# Mutating a minibinder against an HK97 gp10 family phage protein

The target is an HK97 gp10 family phage protein from Alphaproteobacteria.

Target sequence: MVQGLKEFNRRWTQIPKLVRQAAIETLEMNAEELVAAMRAVLPLDEIEIAWTWGTPPKGAMTLGKVGTSDRGLLITVYARADDFNPAWFEFGTGPRFTRAGRYTGQIPASPFFWPTYRAKKRRLKSRMTRNITKAIRNA

Starting binder: MDFDEDFDKIFLKSFYKSLKELIKKNEEKKDYFKEQMKKMFEENKDDMDDDEIEIYKKFYKEMFGE

This is the structural model for those sequences.
Amino acid sequence: MVQGLKEFNRRWTQIPKLVRQAAIETLEMNAEELVAAMRAVLPLDEIEIAWTWGTPPKGAMTLGKVGTSDRGLLITVYARADDFNPAWFEFGTGPRFTRAGRYTGQIPASPFFWPTYRAKKRRLKSRMTRNITKAIRNA
Amino acid sequence: MDFDEDFDKIFLKSFYKSLKELIKKNEEKKDYFKEQMKKMFEENKDDMDDDEIEIYKKFYKEMFGE
Repeated sequence: MVQGLKEFNRRWTQIPKLVRQAAIETLEMNAEELVAAMRAVLPLDEIEIAWTWGTPPKGAMTLGKVGTSDRGLLITVYARADDFNPAWFEFGTGPRFTRAGRYTGQIPASPFFWPTYRAKKRRLKSRMTRNITKAIRNA
Repeated sequence: MDFDEDFDKIFLKSFYKSLKELIKKNEEKKDYFKEQMKKMFEENKDDMDDDEIEIYKKFYKEMFGE
């Protein structure tokens, strides 16, 4: 009887740690998959796409955060470019004019965010659920 | 523990926040962005769940007043 209670108590003390570790690992996998997919659509020479825990580098545009309902587990997926906001590539600029009305060109849309999000969202959600459930079961 | 329930909400809200900041700095392009966001919604709405649609509609109303 004493041995069974001891194993039960050990299992209980491990469940939050094992679940937290599985969440961390899965969030990092999800972030890396999103970053890799966006990089594949856009060259990195002009636009840096990356992820980090917490706050992104100064000057970066947050593309999205991946996380749990626990606010302590948030990864930021971000884009950074030296000369422009990367969102201009997603939507294009439309026709551009000076105050005098002279046409100065435009950047056509080259989406990298929406196609990636649409393609990946179900897989990323399913991976999170599956890995957390497995961690709870194996505790 | 409901780890997958927040993904769409957290991810999209963060993106829309960044987009709002861009639009505010570029008021002359506001009508262009309005049109692009409407187009994005019409092209993707059949693949969006209720939470995604709600987040989009809140963003659209806040930015464009409709």

All structures and outcomes here are computed predictions, plausible but untested by experiment.

## Methionine in place of Phe3, glycine in place of Asp8, valine in place of Phe11, serine in place of Asn44

Q: How does this mutant compare with the template, the best binder so far (initially the starting design)?

A: It is predicted to bind more weakly, and cannot be placed reliably on the target. The template's Phe3 and Phe11 cover hydrophobic target residues, including Met128 and Phe113, while Asp8 pairs with target Lys125. Losing aromatic bulk and that charge may both matter.

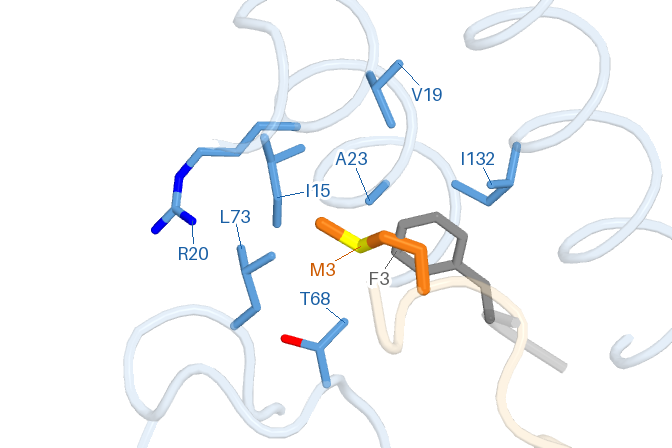
Methionine (orange) in place of Phe3 (gray), with target residues including Val19, Ala23 and Thr68 in blue. In every panel, a dashed line is a polar contact in that particular model; a bond that most other predictions lack is treated as absent in the text.

## Valine in place of Tyr16, tryptophan in place of Met40, glutamine in place of Asn44, tyrosine in place of Asp47

Q: What do these binder mutations do together?

A: The mutant is predicted to bind much more weakly. In the template, Tyr16 and Met40 rest against target Trp114, and Asn44 and Asp47 against target Arg118. The new shapes may fit poorly there, but their placement is uncertain.

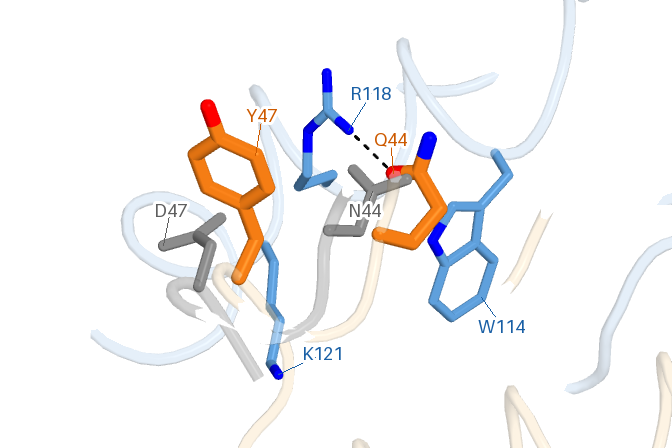
Tyrosine in place of Asp47 and glutamine in place of Asn44, with target Trp114, Arg118 and Lys121.

## Aspartate in place of Ser18

Q: How does an acid fare here?

A: The model predicts weaker binding. Aspartate keeps serine's contacts with target Met61 and the Thr62 backbone, and adds packing and hydrogen bonding to Thr62. Farther away, binder Glu52 loses its hydrogen bond to target Tyr117 while other contacts form. The contacts do not clearly explain the result.

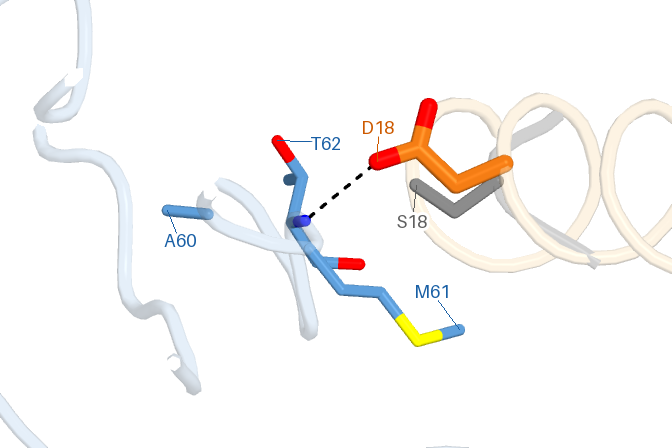
Aspartate in place of Ser18, with target Ala60, Met61 and Thr62.

## Histidine in place of Asp6, isoleucine in place of Asn26, threonine in place of Tyr32, serine in place of Met40

Q: Where does this combination land?

A: Much weaker binding is predicted, with no dependable arrangement of the complex. The template's Tyr32 lies along the target's Gly92–Gly94 loop and hydrogen-bonds to the neighbouring Phe91 backbone. Threonine probably lacks that reach, though the other mutations could also contribute.

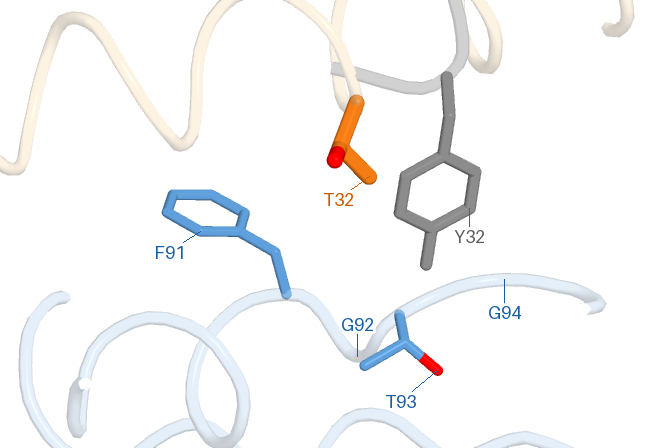
Threonine in place of Tyr32, overlaid on the template's pose, with target Phe91 through Gly94.

## Valine in place of Phe7, tyrosine in place of Phe11, phenylalanine in place of Leu12, threonine in place of Phe15

Q: What follows from reshaping the binder's first helix?

A: This mutant is expected to bind far more weakly, and its position is unresolved. The original side chains cover a broad, largely hydrophobic target surface that includes Leu63, Val66, Phe113 and Tyr117. Smaller side chains and added hydroxyls plausibly suit it less well.

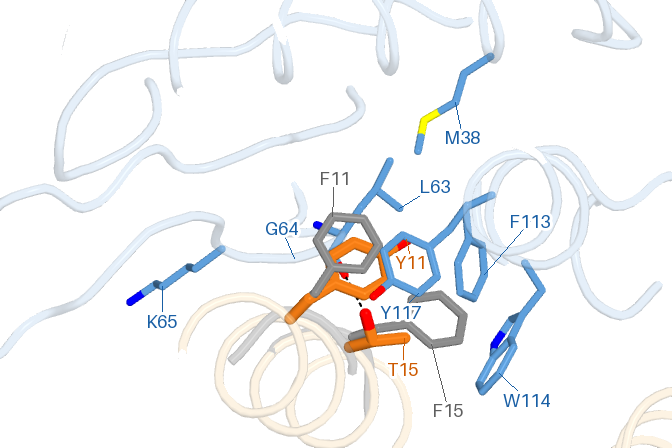
Tyrosine in place of Phe11 and threonine in place of Phe15, with target Leu63, Phe113 and Tyr117.

## Arginine in place of Gln36, phenylalanine in place of Met37, valine in place of Asn44, alanine in place of Glu52

Q: How does the binder respond in its later helices?

A: Predicted binding is about the same, so the template stays. Arg36 gains a hydrogen bond to the backbone of target Phe91, and Phe37 meets that residue as methionine does. Val44 trades target Arg118 for Trp114, and Ala52 loses the salt bridge to target Lys121. Gains and losses may cancel.

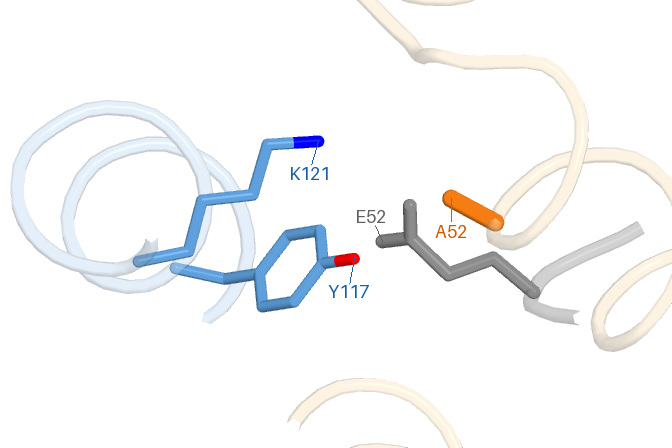
Alanine in place of Glu52, with target Tyr117 and Lys121.

## Methionine in place of Phe3, glutamate in place of Asp4, asparagine in place of Leu19, tyrosine in place of Leu22

Q: What is the effect of this set?

A: The mutant is predicted to bind more weakly. Glu4 preserves aspartate's contacts, but Met3 loses target Val19 and Ala23, Asn19 only grazes target Phe91, and Tyr22 loses target Trp88. Thinner hydrophobic packing is a likely cause.

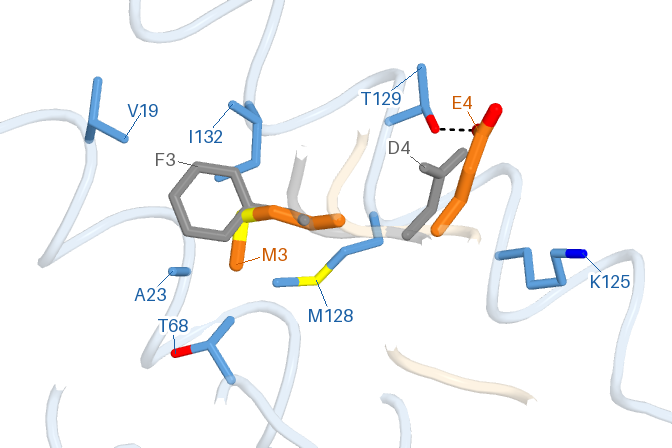
Methionine in place of Phe3 and glutamate in place of Asp4, with target Val19, Ala23, Met128 and Thr129.

## Leucine in place of Phe33, glutamate in place of Asp47

Q: How does this pair compare?

A: It is predicted to bind more tightly and becomes the template. Leu33 retains phenylalanine's contacts with target Trp88 and Phe91. Glu47 keeps aspartate's contacts and adds a salt bridge to target Arg118, perhaps through its longer reach. Neither mutation is tested alone.

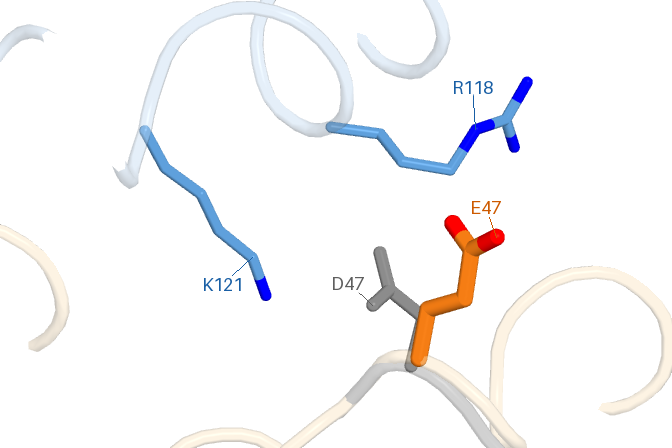
Glutamate in place of Asp47, with target Arg118 and Lys121.

## Valine in place of Met1, glutamate in place of Asp4, leucine in place of Phe11, tyrosine in place of Phe15

Q: What happens on the new template?

A: Computed binding is far weaker. Leu11 loses target Leu34, Lys65 and Val66, and Tyr15 loses target Met61 and Phe91. Val1 and Glu4 also shed contacts. Hydrophobicity alone may be insufficient at binder position 11, where the phenyl ring spans more surface.

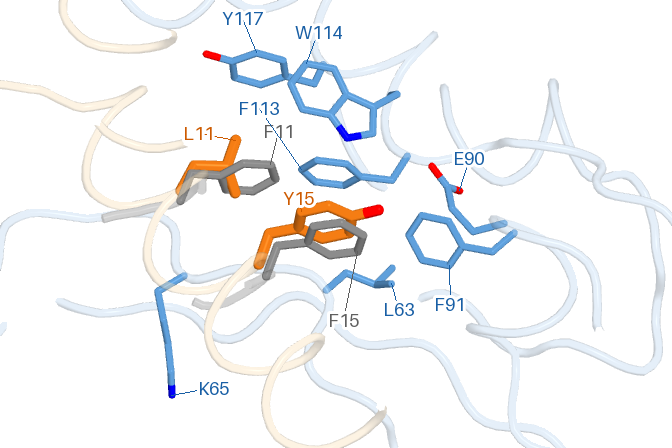
Leucine in place of Phe11 and tyrosine in place of Phe15, with target Leu63, Phe91, Phe113 and Tyr117.

## Aspartate in place of Ser18, histidine in place of Tyr32

Q: How does Asp18 fare with a partner?

A: The pair is predicted to bind more weakly. Asp18 again adds contacts with target Thr62, while His32 loses tyrosine's packing and hydrogen bond to target Gly94. Since Asp18 alone is unfavorable on the earlier template, histidine's share is unclear.

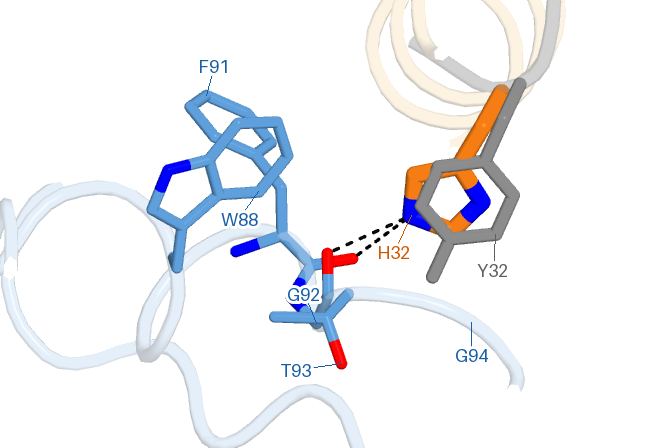
Histidine in place of Tyr32, with target Trp88 and Phe91 through Gly94.

## Alanine in place of Phe11, valine in place of Glu47

Q: What do these smaller side chains do?

A: Much weaker binding is expected, and the model finds no trustworthy placement. Alanine removes the ring that reaches target Leu34, Val66 and Phe113, and valine cannot form a salt bridge with target Arg118. Either loss could matter.

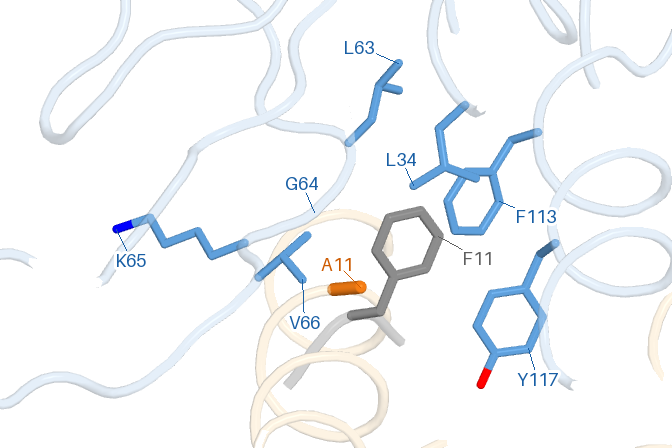
Alanine in place of Phe11, with target Leu34, Val66, Phe113 and Tyr117.

## Glycine in place of Lys9, valine in place of Leu12

Q: How do these nearby mutations play out?

A: The mutant is predicted to bind far more weakly. Neither Lys9 nor Gly9 steadily touches the target, but Val12 loses target Phe113, and binder Phe3 and Asp4 lose contacts too. Glycine and valine favor helices less than the residues they replace, so the first helix may be destabilized.

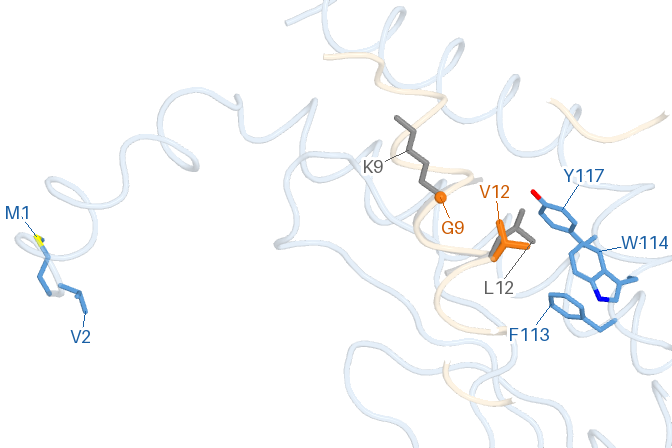
Valine in place of Leu12 and glycine in place of Lys9, with target Phe113, Trp114 and Tyr117.

## Methionine in place of Phe3, phenylalanine in place of Lys9

Q: What comes of removing one ring and adding another?

A: Modelled binding is weaker. Met3 gives up phenylalanine's packing and only brushes target Ile136. Unlike lysine, Phe9 reaches target Leu34, Val66 and Tyr117, while binder Phe7 loses target Tyr117 and Lys121. This suggests the helix shifts, trading old contacts for new.

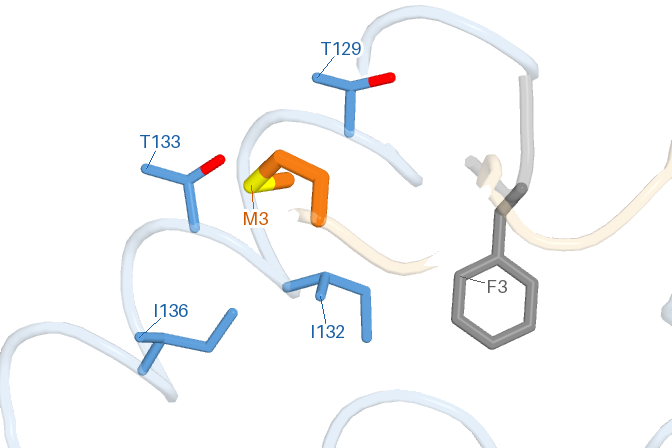
Methionine in place of Phe3, with the template overlaid on the new pose and target Thr129, Ile132, Thr133 and Ile136 shown.

## Asparagine in place of Asp4, glutamine in place of Lys29, lysine in place of Gln36, aspartate in place of Asn44

Q: What does redistributing charge do?

A: Tighter binding is predicted, and this mutant becomes the template. Asp44 replaces a hydrogen bond to target Arg118 with a salt bridge, and Asn4 adds a hydrogen bond to the target's Lys125 backbone. Gln29 bonds to the target backbone at Gly94 instead of Thr93 and Pro95, while Lys36 stays against target Phe91.

Elsewhere, binder Asp8 switches from target Lys125 to Lys121, which binder Asp49 also engages. Better charge pairing may help, but no single mutation can be credited.

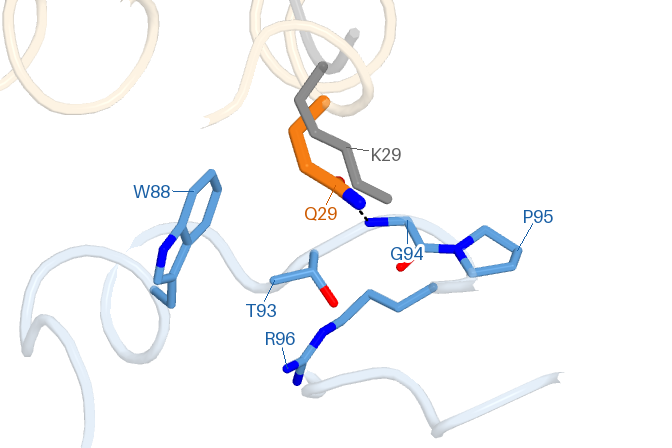
Glutamine in place of Lys29, with target Trp88 and Thr93 through Arg96.

## Threonine in place of Ile10, lysine in place of Glu21, glutamate in place of Asp49, phenylalanine in place of Tyr60

Q: How does this mutant compare with the updated template?

A: It is expected to bind more weakly. Thr10 keeps isoleucine's contact with target Lys65, and binder positions 21 and 60 make no lasting target contact before or after. Glu49 loses the salt bridge to target Lys121, a possible contributor: a longer acid does not always pair better.

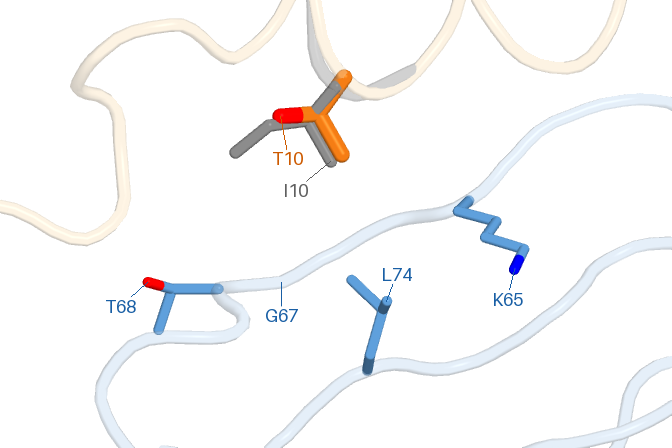
Threonine in place of Ile10, with target Lys65, Gly67, Thr68 and Leu74.

## Phenylalanine in place of Met37

Q: What does this mutation do alone?

A: The mutant is predicted to bind more tightly and is carried forward. Both side chains meet target Phe91, but a rigid ring may fit it better. Binder Phe7 also regains target Tyr117, and Phe11 regains a backbone hydrogen bond to target Lys65. In the earlier neutral mutant containing Phe37, the accompanying mutations or different template may mask the benefit.

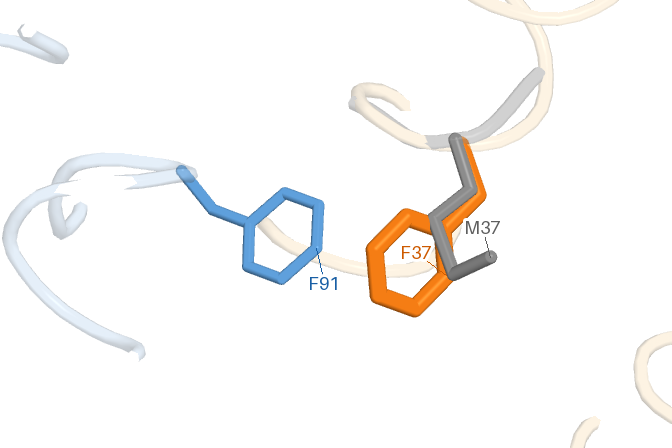
Phenylalanine in place of Met37, with target Phe91.

## What this target wants from a binder

The best design carries Asn4, Gln29, Leu33, Lys36, Phe37, Asp44 and Glu47, and is predicted to bind much more tightly than the starting binder.

Final binder: MDFNEDFDKIFLKSFYKSLKELIKKNEEQKDYLKEKFKKMFEEDKDEMDDDEIEIYKKFYKEMFGE

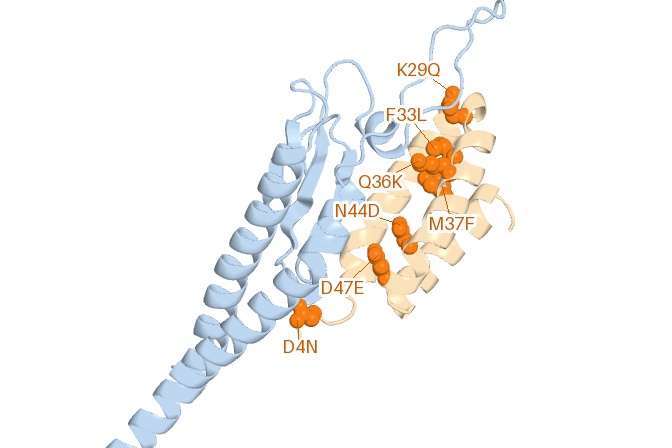
The final complex, with the target pale blue, the binder pale orange and mutated side chains as orange spheres.

The predictions favor large hydrophobic side chains at binder Phe3, Phe7, Phe11, Leu12 and Phe15, covering the target's Met61–Val66 strand and its helical surface from Phe113 to Ile132. Around target Trp88 and Phe91, they favor binder Leu19, Leu22, Leu33 and Phe37, with Gln29 and Tyr32 hydrogen-bonding to the nearby target backbone. Only Phe37 shows its benefit in isolation.

The target's Arg118 and Lys121 appear to prefer acidic partners, supplied in the final model by binder Asp8, Asp44, Asp49 and Glu52. Binder Glu47 remains, though its salt bridge no longer appears.

The predictions disfavor aspartate at binder position 18. From combined mutations, and so less certainly, they also argue against shrinking Phe3, Phe7, Phe11, Leu12 or Tyr32, adding hydroxyls at positions 11 and 15, and putting glycine in the first helix.